Designing a minibinder against protease production enhancer protein

The target, protease production enhancer protein: MENLSIILVDDHKLFREGLKSLMENFTYIGQVQEASNGREFLQLLDDSTPDVVFMDIEMPEMDGITATRKAIDAFPDLNVVALSMYGNENYYTQMINAGAKGFILKNSGIQDVENAIQNVMSSNNYFSHEIFQRLIQGLGRKQQKTTNPELSAREEEIVFLICKGLSNQEIADKLYLSKRTVDKHRENILSKTHSKNTAGIVMYAVKNGIVEV

The starting binder, a 92-residue miniprotein: MSRRRFSGRLSERAREVARALLKSLEEEFGDDDGEITLDDLLEAMQRYDEKNGGDIDAMKEVFFALLAFIRSKGRTSFRLTLEEFREFAREV

The predicted pose of the binder on its target:
């Protein structure tokens, strides 16, 4: 394994720059390109095919599931490693079915990143231990049944963090999302809860048991 | 151009898991040649884990081999028939 080309696809700039810096310490990596969404990623693919793609699941413009499906349709052997957080469990089966070969947590250490690269480059799959355990335990399947049928599991999580007083940027940082992606989720939450503002969202959360007072 | 042949090899423990999963799915689907989805497989694995416990590495080995088997058929999405699962179990 030598002089590998990597594409990092993640709309959270700080995380993406940190992961790039980490990868630049691996002697077998030659080039690390970046994209902030699925559309930018597909444009990079028009120019050249990387050895490994690290793909965030939730992104504005074009999400990671859609981007992976399109990329694998065009390049069936492409090695895609999904970047996941807790709370992304309801997307795991969709990413697997889109053709992702690896899954690591965004807060993973250097060993998981290296293991993912080594395994997918050997035509193997790599799921971090915690992700596989959550997959088997059915957490994503159970979480698709939210306590609030109008909100997705991710939207309910964001509502909870809003109620804890986090700003959209702080939520983005905590969930390893861009602020733009959090802003989009917030717009959907406002629409679904028929709320005008954050206070309306908080009142909805209390009324519907997302938080206790 | 023909698809690559599947040549997965499982540990003895993983082969036992694969056969148990096949039996569980046969009981669920009966004699019908319905499609086994990823959710169906994961539910069968969850039932196996709840019943037998402690064999996560063997289940992961089976899971990865099944993904490789499906890709050898030229498929990206996890979809296979019960007969295809039987084929997988015979080949590992």
């Amino acid at each position: 394994m030598e002089n590998l080309s990597i594409i990092l696809v993640d709309d959270h700039k700080l995380f993406r720059e940190g992961l790039k810096s980490l990868m630049e310490n691996f002697t077998y990596i030659g080039q690390v390109q970046e994209a902030s969404n699925g559309r930018e990623f597909l444009q990079l693919l028009d120019d050249s095919t990387p050895d490994v793609v690290f793909m965030d699941i939730e992104m504005p413009e074009m999400d990671g599931i859609t981007a992976t499906r399109k990329a694998i349709d065009a390049f069936p052997d492409l090695n895609v490693v999904a970047l996941s957080m807790y709370g992304n469990e309801n997307y795991y089966t969709q990413m697997i079915n889109a053709g992702a070969k690896g899954f690591i947590l965004k807060n993973s250490g250097i060993q998981d990143v290296e293991n993912a690269i080594q395994n997918v480059m050997s035509s193997n799959n790599y799921f971090s231990h915690e992700i596989f355990q959550r997959l088997i335990q059915g957490l994503g399947r159970k979480q698709q049944k939210t306590t609030n049928p109008e909100l997705s599991a991710r939207e309910e999580e964001i509502v909870f963090l809003i109620c804890k007083g986090l700003s959209n940027q702080e939520i983005a940082d905590k969930l390893y999302l861009s602020k733009r992606t959090v802003d989009k989720h917030r717009e959907n939450i406002l629409s679904k809860t028929h709320s005008k503002n954050t206070a309306g969202i908080v009142m909805y959360a209390v009324k519907n048991g997302i938080v206790e007072v | 151009m023909s698809r690559r042949r599947f040549s997965g090899r499982l540990s003895e423990r993983a082969r036992e898991v694969a056969r148990a999963l096949l039996k569980s799915l046969e009981e669920e689907f009966g004699d019908d040649d319905g499609e086994i989805t990823l959710d169906d497989l994961l539910e069968a694995m969850q039932r196996y884990d709840e019943k037998n416990g402690g064999d996560i590495d063997a289940m992961k080995e089976v899971f990865f081999a099944l993904l490789a088997f499906i890709r050898s058929k030229g498929r990206t999405s996890f979809r296979l028939t019960l007969e295809e699962f039987r084929e997988f179990a015979r080949e590992v």

At the outset, the binder's second and third helices cover a largely hydrophobic site formed by target Ile96, Phe127, Phe132, Leu135 and Ile136. Around its edge, target Asn97, Asn125 and Arg141 provide hydrogen bonds. All structures here are computed, and every verdict on binding is a prediction drawn from the modeled interface, with nothing measured. Mutations are always in the binder, and each design is compared with the working design, the best one so far.

1. What does Gly30Val+Phe64Asn do to the starting binder? Prediction: it improves binding and becomes the working design. Loop residue Gly30 has no steady contact, whereas valine rests against target Arg180, Thr181 and Lys184. In helix 3, Phe64 gives up its packing on target Asn125, Tyr126 and Phe127, and Asn64 forms a backbone hydrogen bond to Asn125. The added loop contact may help, but the two mutations cannot be credited separately.

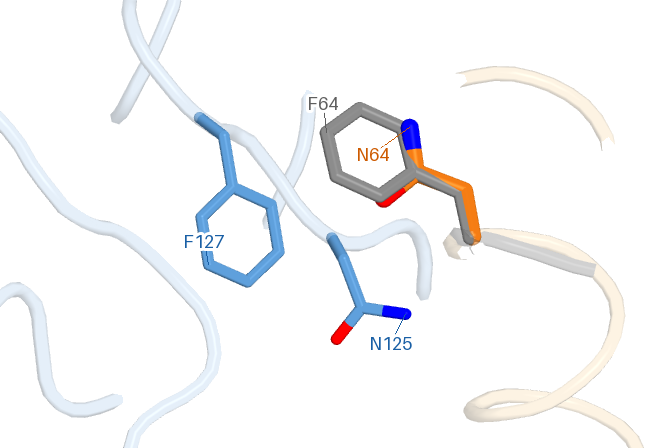
Phe64Asn near target Asn125 and Phe127, with the old binder laid onto the new pose; in close-ups the old side chain is gray, the new one orange and target residues blue. Only one of the repeated predictions is pictured each time, with dashes for its possible hydrogen bonds; only those that persist from model to model count as bonds in the text.

2. How does Leu38Phe+Asp57Arg compare? Prediction: it scores far below the working design. In helix 2, Phe38 keeps leucine's contacts with target Thr93 and Ile96 and also reaches Leu135. Position 57 merely loses a marginal contact with target His129. However, binder Gln46 exchanges its hydrogen bonds to target Gln137 and Arg141 for one to the Leu135 backbone, suggesting that the bulkier ring shifts the helix.

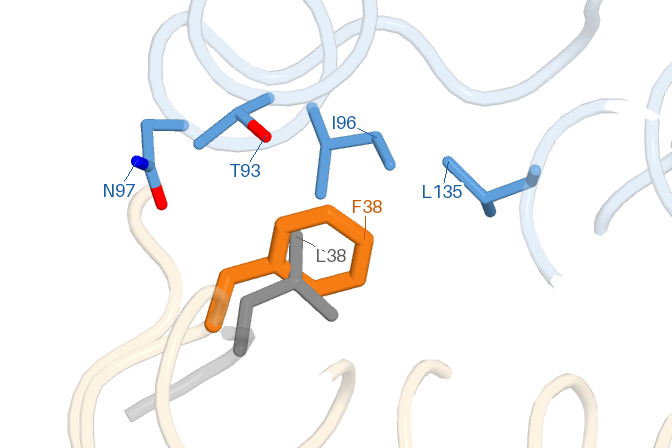
Leu38Phe with target Thr93, Ile96, Asn97 and Leu135.

3. What happens with Glu43Val+Gln46Met, both in helix 2? Prediction: binding is strongly impaired. Glu43 only brushes the target, but Gln46 hydrogen-bonds to target Arg141 and the Gln137 backbone, which methionine's side chain cannot do in the same way. Val43 instead contacts target Leu139 and Gln143, and Met46 contacts Gly140 and Gln143. This new packing apparently fails to replace the polar anchor.

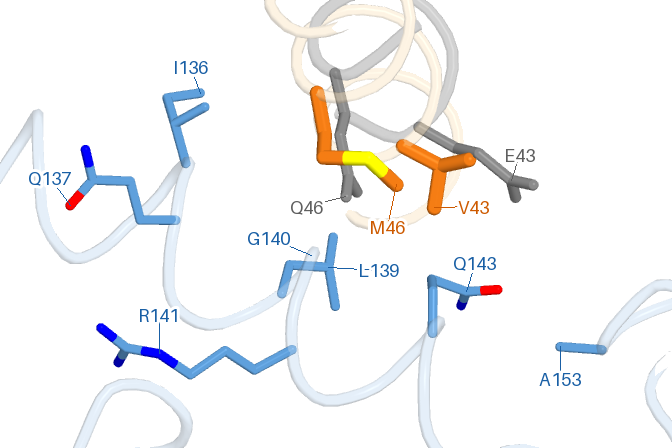
Gln46Met and Glu43Val with target residues including Gln137, Leu139, Arg141 and Gln143.

4. Where does Met1Phe+Leu38Asp+Asp39Ile+Lys60Pro land? Prediction: far below the working design. Asp38 trades hydrophobic contact with target Thr93 and Ile96 for a hydrogen bond to Asn97. Pro60 touches target His129 and Phe132 but loses lysine's hydrogen bond to the Phe127 backbone, and proline may distort helix 3. Positions 1 and 39 hardly touch the target before or after, so 38 and 60 are the likelier causes.

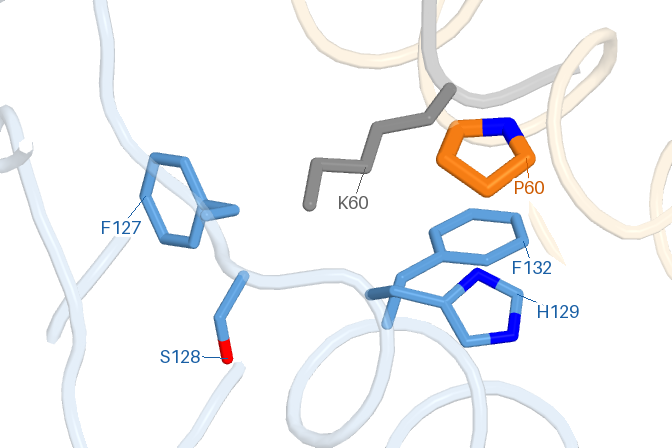
Lys60Pro with target Phe127, Ser128, His129 and Phe132.

5. What is the effect of Phe29Arg+Glu35Ile+Ala68Gln+Arg71Gln? Prediction: the combination is neutral, and the working design stays. Loop positions 29 and 35 end up without steady contacts, the former leaving target Thr181. In helix 3, Gln71 remains against target Lys101 but lacks arginine's hydrogen bond to Asn125, while Gln68 gains one to the Ser123 backbone. These changes may cancel, or each may matter little.

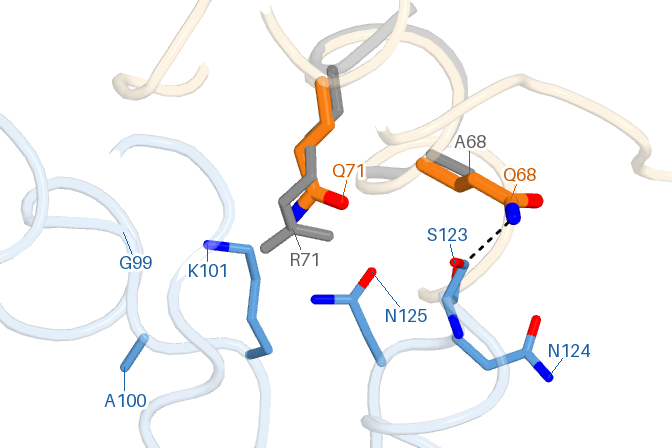
Arg71Gln and Ala68Gln with target residues including Lys101, Ser123 and Asn125.

6. What about Leu38Met+Asp40Ser+Glu43Lys+Gln46Met? Prediction: the set is strongly deleterious. Met38 preserves contact with target Thr93 and Ile96, but Ser40 loses the salt bridge to target Arg154, Lys43 finds no steady partner, and Met46 again lacks glutamine's hydrogen bonds. Removing acids and adding lysine probably suits this arginine-bearing surface poorly, though no single mutation can be blamed.

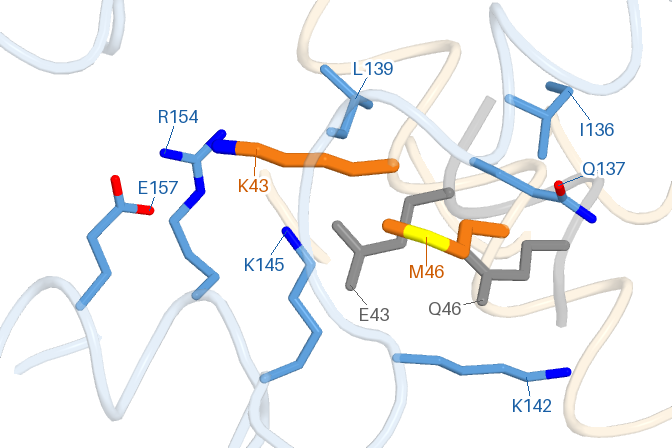
Gln46Met and Glu43Lys with target residues including Ile136, Gln137, Lys142 and Arg154.

7. Does Phe29Ile+Ala68Tyr change the picture? Prediction: it scores level with the working design and is set aside. Ile29 loses phenylalanine's contact with target Thr181, while Tyr68 lies against target Ser123, where alanine only grazed Asn125. As in design 5, a longer side chain at 68 reaches this polar edge without a net gain.

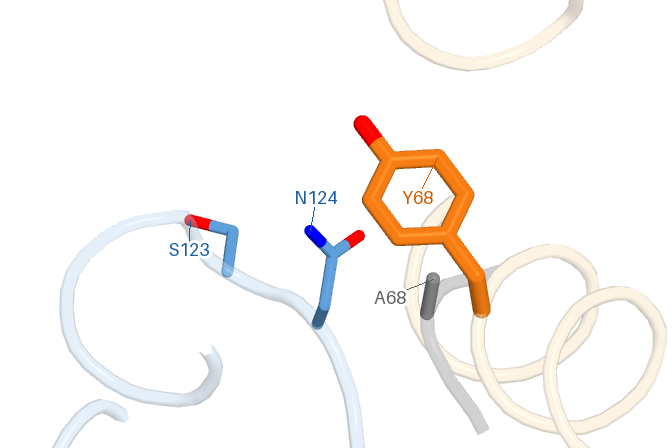
Ala68Tyr with target Ser123 and Asn124.

8. How does Glu28Met+Ile56Arg fare? Prediction: binding is essentially unchanged, so neither mutation is kept. At 28, in helix 1, packing on target His185 gives way to a backbone hydrogen bond. In helix 3, Ile56 touches target His129, Phe132, Gln133 and Ile136, whereas Arg56 retains only Gln133. New polar contacts, including a salt bridge from binder Asp31 to target Arg180, may compensate.

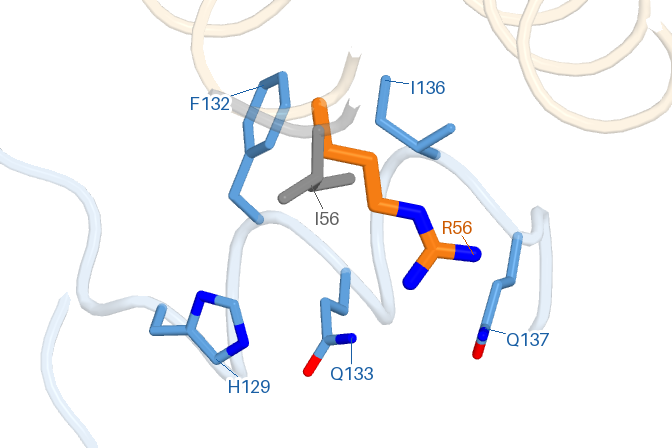
Ile56Arg with target residues including His129, Phe132, Gln133 and Ile136.

9. And Glu43Asp+Ile56Val? Prediction: this pair is neutral, leaving the working design in place. Asp43 forms a salt bridge with target Arg141, which glutamate scarcely touches, while the smaller Val56 keeps contact only with target Phe132. A gain may offset a loss, although design 8 also hints that position 56 is forgiving.

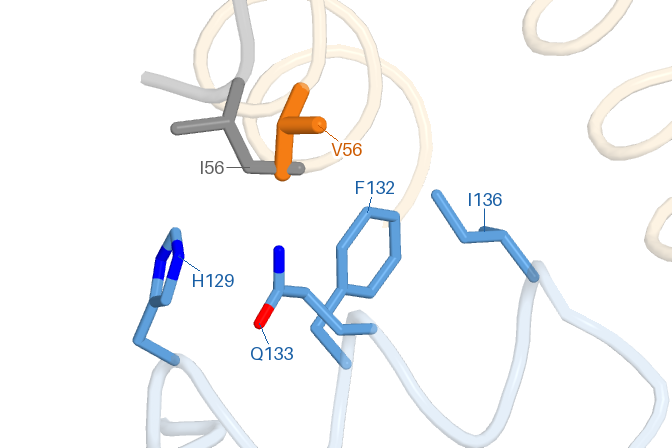
Ile56Val with target His129, Phe132, Gln133 and Ile136.

10. What follows from Phe29Tyr+Leu42Asp? Prediction: a large drop in binding. Tyr29 stays on target Thr181, so suspicion falls on helix 2. There Asp42 abandons leucine's partner, target Leu135, for a salt bridge with Arg141, and binder Gln46 loses its bond to the target Gln137 backbone. A salt bridge seems a poor substitute for hydrophobic packing here.

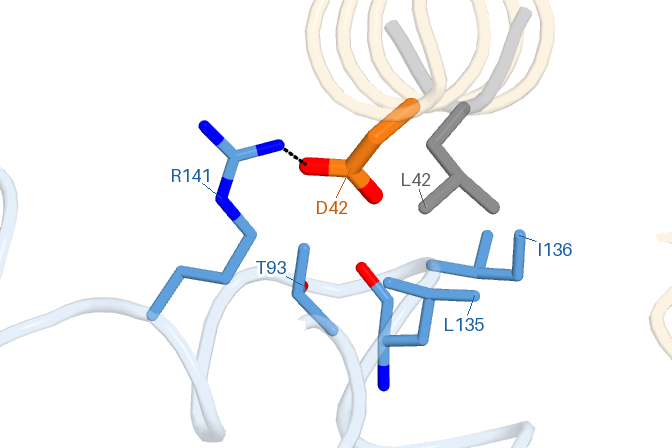
Leu42Asp with target Thr93, Leu135, Ile136 and Arg141.

11. How does Glu28Ser+Glu35Asp+Asp39Tyr+Lys60Ala perform? Prediction: it scores far below the working design. Ser28 leaves target His185, Asp35 has no steady contact, and Tyr39 gains one with target Leu139. Ala60 still touches target Phe132 but cannot hydrogen-bond to the Phe127 backbone. Design 4 loses that bond too, which suggests it matters, although both designs also lose the bond from binder Gln46 to target Arg141.

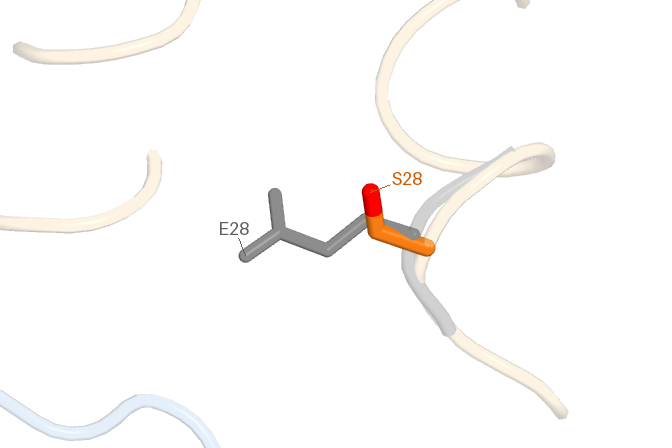
Glu28Ser, with the old binder laid onto the new pose and no target residue close enough to be drawn.

12. What does Phe29Met+Val30Gln do in the loop? Prediction: it is neutral and is not adopted. Neither new residue holds a steady contact, so the packing of Phe29 on target Thr181 and of Val30 on Arg180, Thr181 and Lys184 disappears. The contacts do not explain why this costs so little, and the result cautions against crediting design 1 to valine's packing alone.

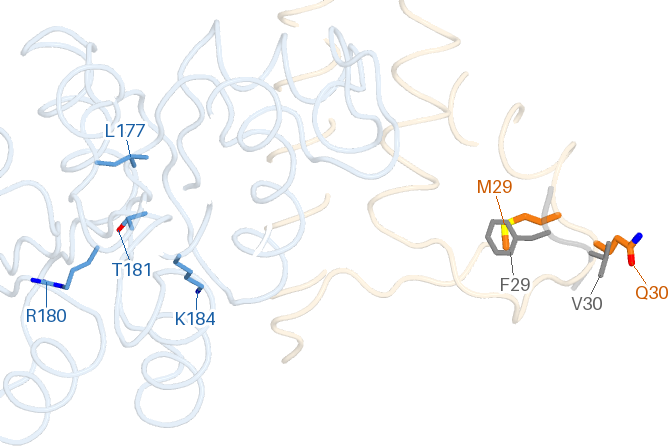
Val30Gln and Phe29Met with target Leu177, Arg180, Thr181 and Lys184.

13. What comes of Met1Arg+Val30Pro+Leu38Gln+Leu42Val? Prediction: binding is greatly impaired. Arg1 has no steady contact, and Pro30 keeps target Arg180 and Thr181 but not Lys184. Gln38 hydrogen-bonds to target Thr93 while letting go of Ile96, and the shorter Val42 touches Leu135 and Ile136. Binder Ile56 also loses target Phe132, so replacing both leucines may unsettle the wider hydrophobic interface.

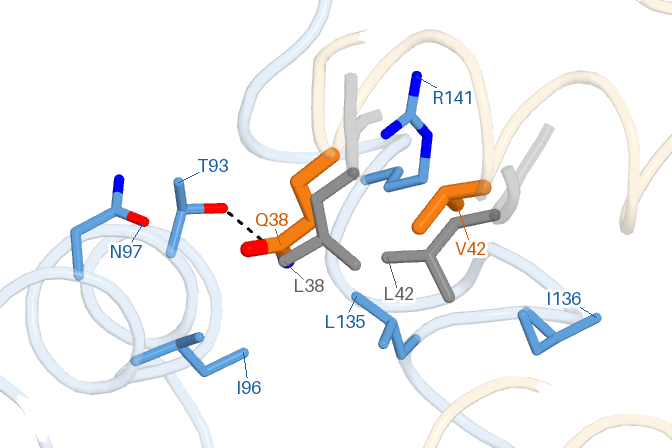
Leu38Gln and Leu42Val with target residues including Thr93, Ile96, Leu135 and Ile136.

14. How does Gly34Asp+Asp49Tyr+Met59Leu+Thr76Val compare? Prediction: it scores above the working design and replaces it. Loop residue Gly34 has no steady contact, but Asp34 hydrogen-bonds to target Ser178 and Thr181 and rests on Leu177; a carboxylate suits these hydroxyl partners. Tyr49 gives target Ile136 a less polar neighbor than aspartate, Leu59 keeps Phe132 while releasing Ile136, and Val76 firms up a faint contact with target Ile72. Loop anchoring is a plausible reason for the gain, but the mutations share the credit.

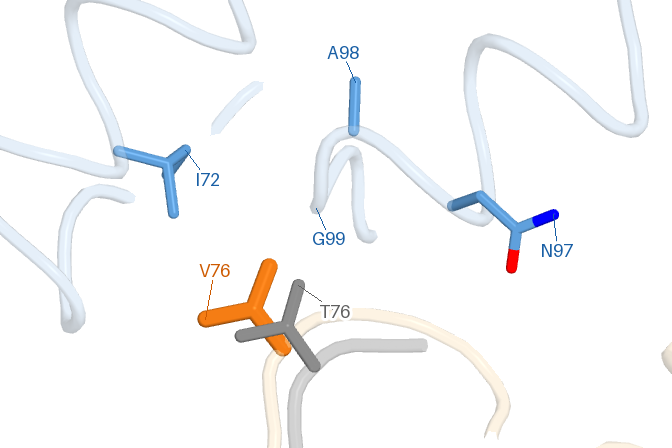
Thr76Val with target Ile72, Asn97, Ala98 and Gly99.

15. What does Glu35Ile+Ile56Leu do on this background? Prediction: binding stays about the same, and so does the working design. Position 35 now hydrogen-bonds to target Arg154 and Tyr176 through its backbone, so isoleucine preserves those bonds, along with packing on Tyr176. Leu56 keeps target Phe132 and Ile136 and adds Gln133, a conservative exchange at an apparently tolerant position.

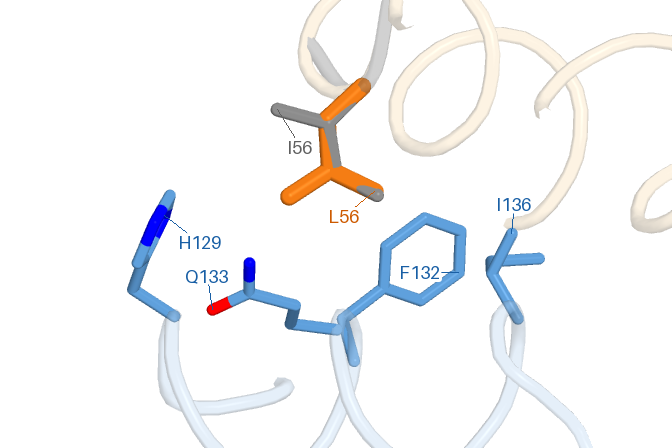
Ile56Leu with target His129, Phe132, Gln133 and Ile136.

16. What about Glu35Trp+Leu67Ile? Prediction: the pair is deleterious. Trp35 keeps the same contacts with target Arg154 and Tyr176, and Ile67, in helix 3, still packs on target Asn125 and Phe127. Binder Arg71 moves its hydrogen bond from the backbone of target Ser123 to that of Ala100. These contacts do not explain the decline; tryptophan's bulk or isoleucine's branching within a helix might contribute.

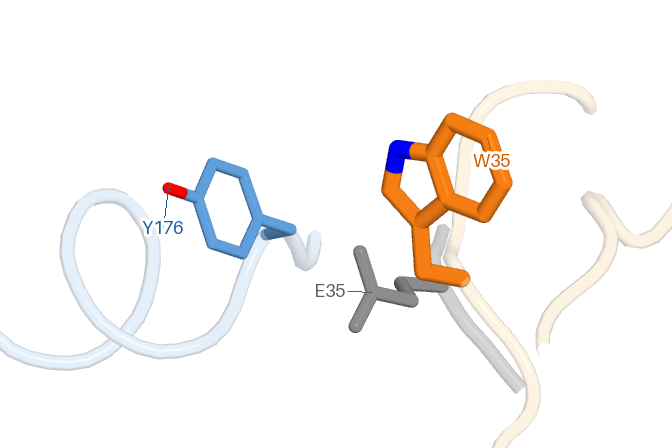
Glu35Trp with target Tyr176.

17. Where does Glu35Asp+Leu38Lys+Tyr49Ser+Leu67Asn stand? Prediction: far below the working design. Asp35 retains its contacts, but the other mutations put polar groups on the hydrophobic face. Lys38 keeps target Ile96 while trading Thr93 for a hydrogen bond to Asn97, Ser49 hardly reaches Ile136, and Asn67 loses Phe127. Binder Ile56 and Leu59 also leave target Phe132, consistent with a general loosening.

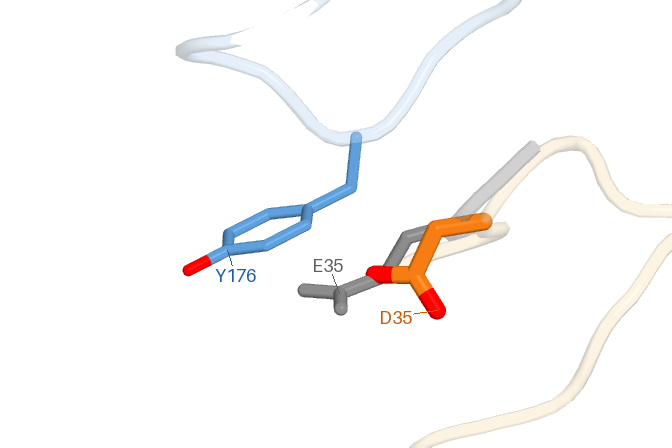
Glu35Asp with target Tyr176.

The best design overall is design 14, which carries Gly30Val+Gly34Asp+Asp49Tyr+Met59Leu+Phe64Asn+Thr76Val. It is predicted to bind better than the start, and its interface is modeled with confidence.

Its sequence: MSRRRFSGRLSERAREVARALLKSLEEEFVDDDDEITLDDLLEAMQRYYEKNGGDIDALKEVFNALLAFIRSKGRVSFRLTLEEFREFAREV

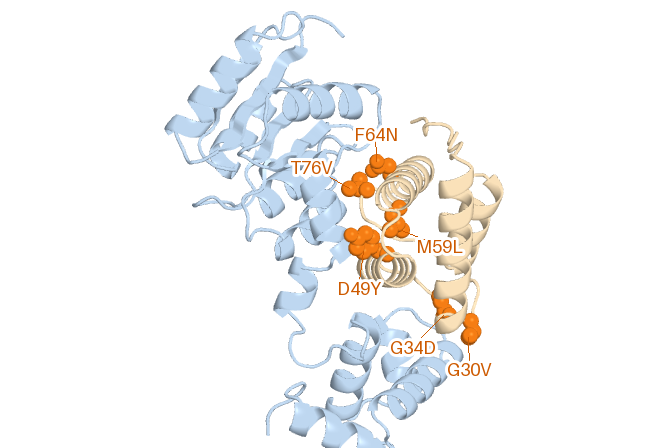
The whole final complex, with the target pale blue, the binder pale orange and side chains that differ from the start as orange spheres.

What does this target want from a binder? The predictions favor hydrophobic side chains over its central patch: binder Leu38 on target Thr93 and Ile96, Leu42 on Leu135, Met45 and Tyr49 on Ile136, Leu59 on Phe132, and Leu67 on Phe127. Binder Phe63, never varied, spans much of this patch. Every design that replaces Leu38 or Leu42 scores far lower, even with another hydrophobic residue, though always alongside other mutations.

Around the patch, the predictions favor specific polar partners: binder Gln46 for target Arg141 and the Gln137 backbone, Lys60 for the Phe127 backbone, Asp40 for Arg154, and Asp34 for Ser178 and Thr181. Binder positions 29, 56 and 68 appear more permissive, and 35 accepts isoleucine. What the predictions argue against is putting charged or polar groups in place of the interface leucines, and giving up the hydrogen bonds of Gln46 or Lys60 for packing alone.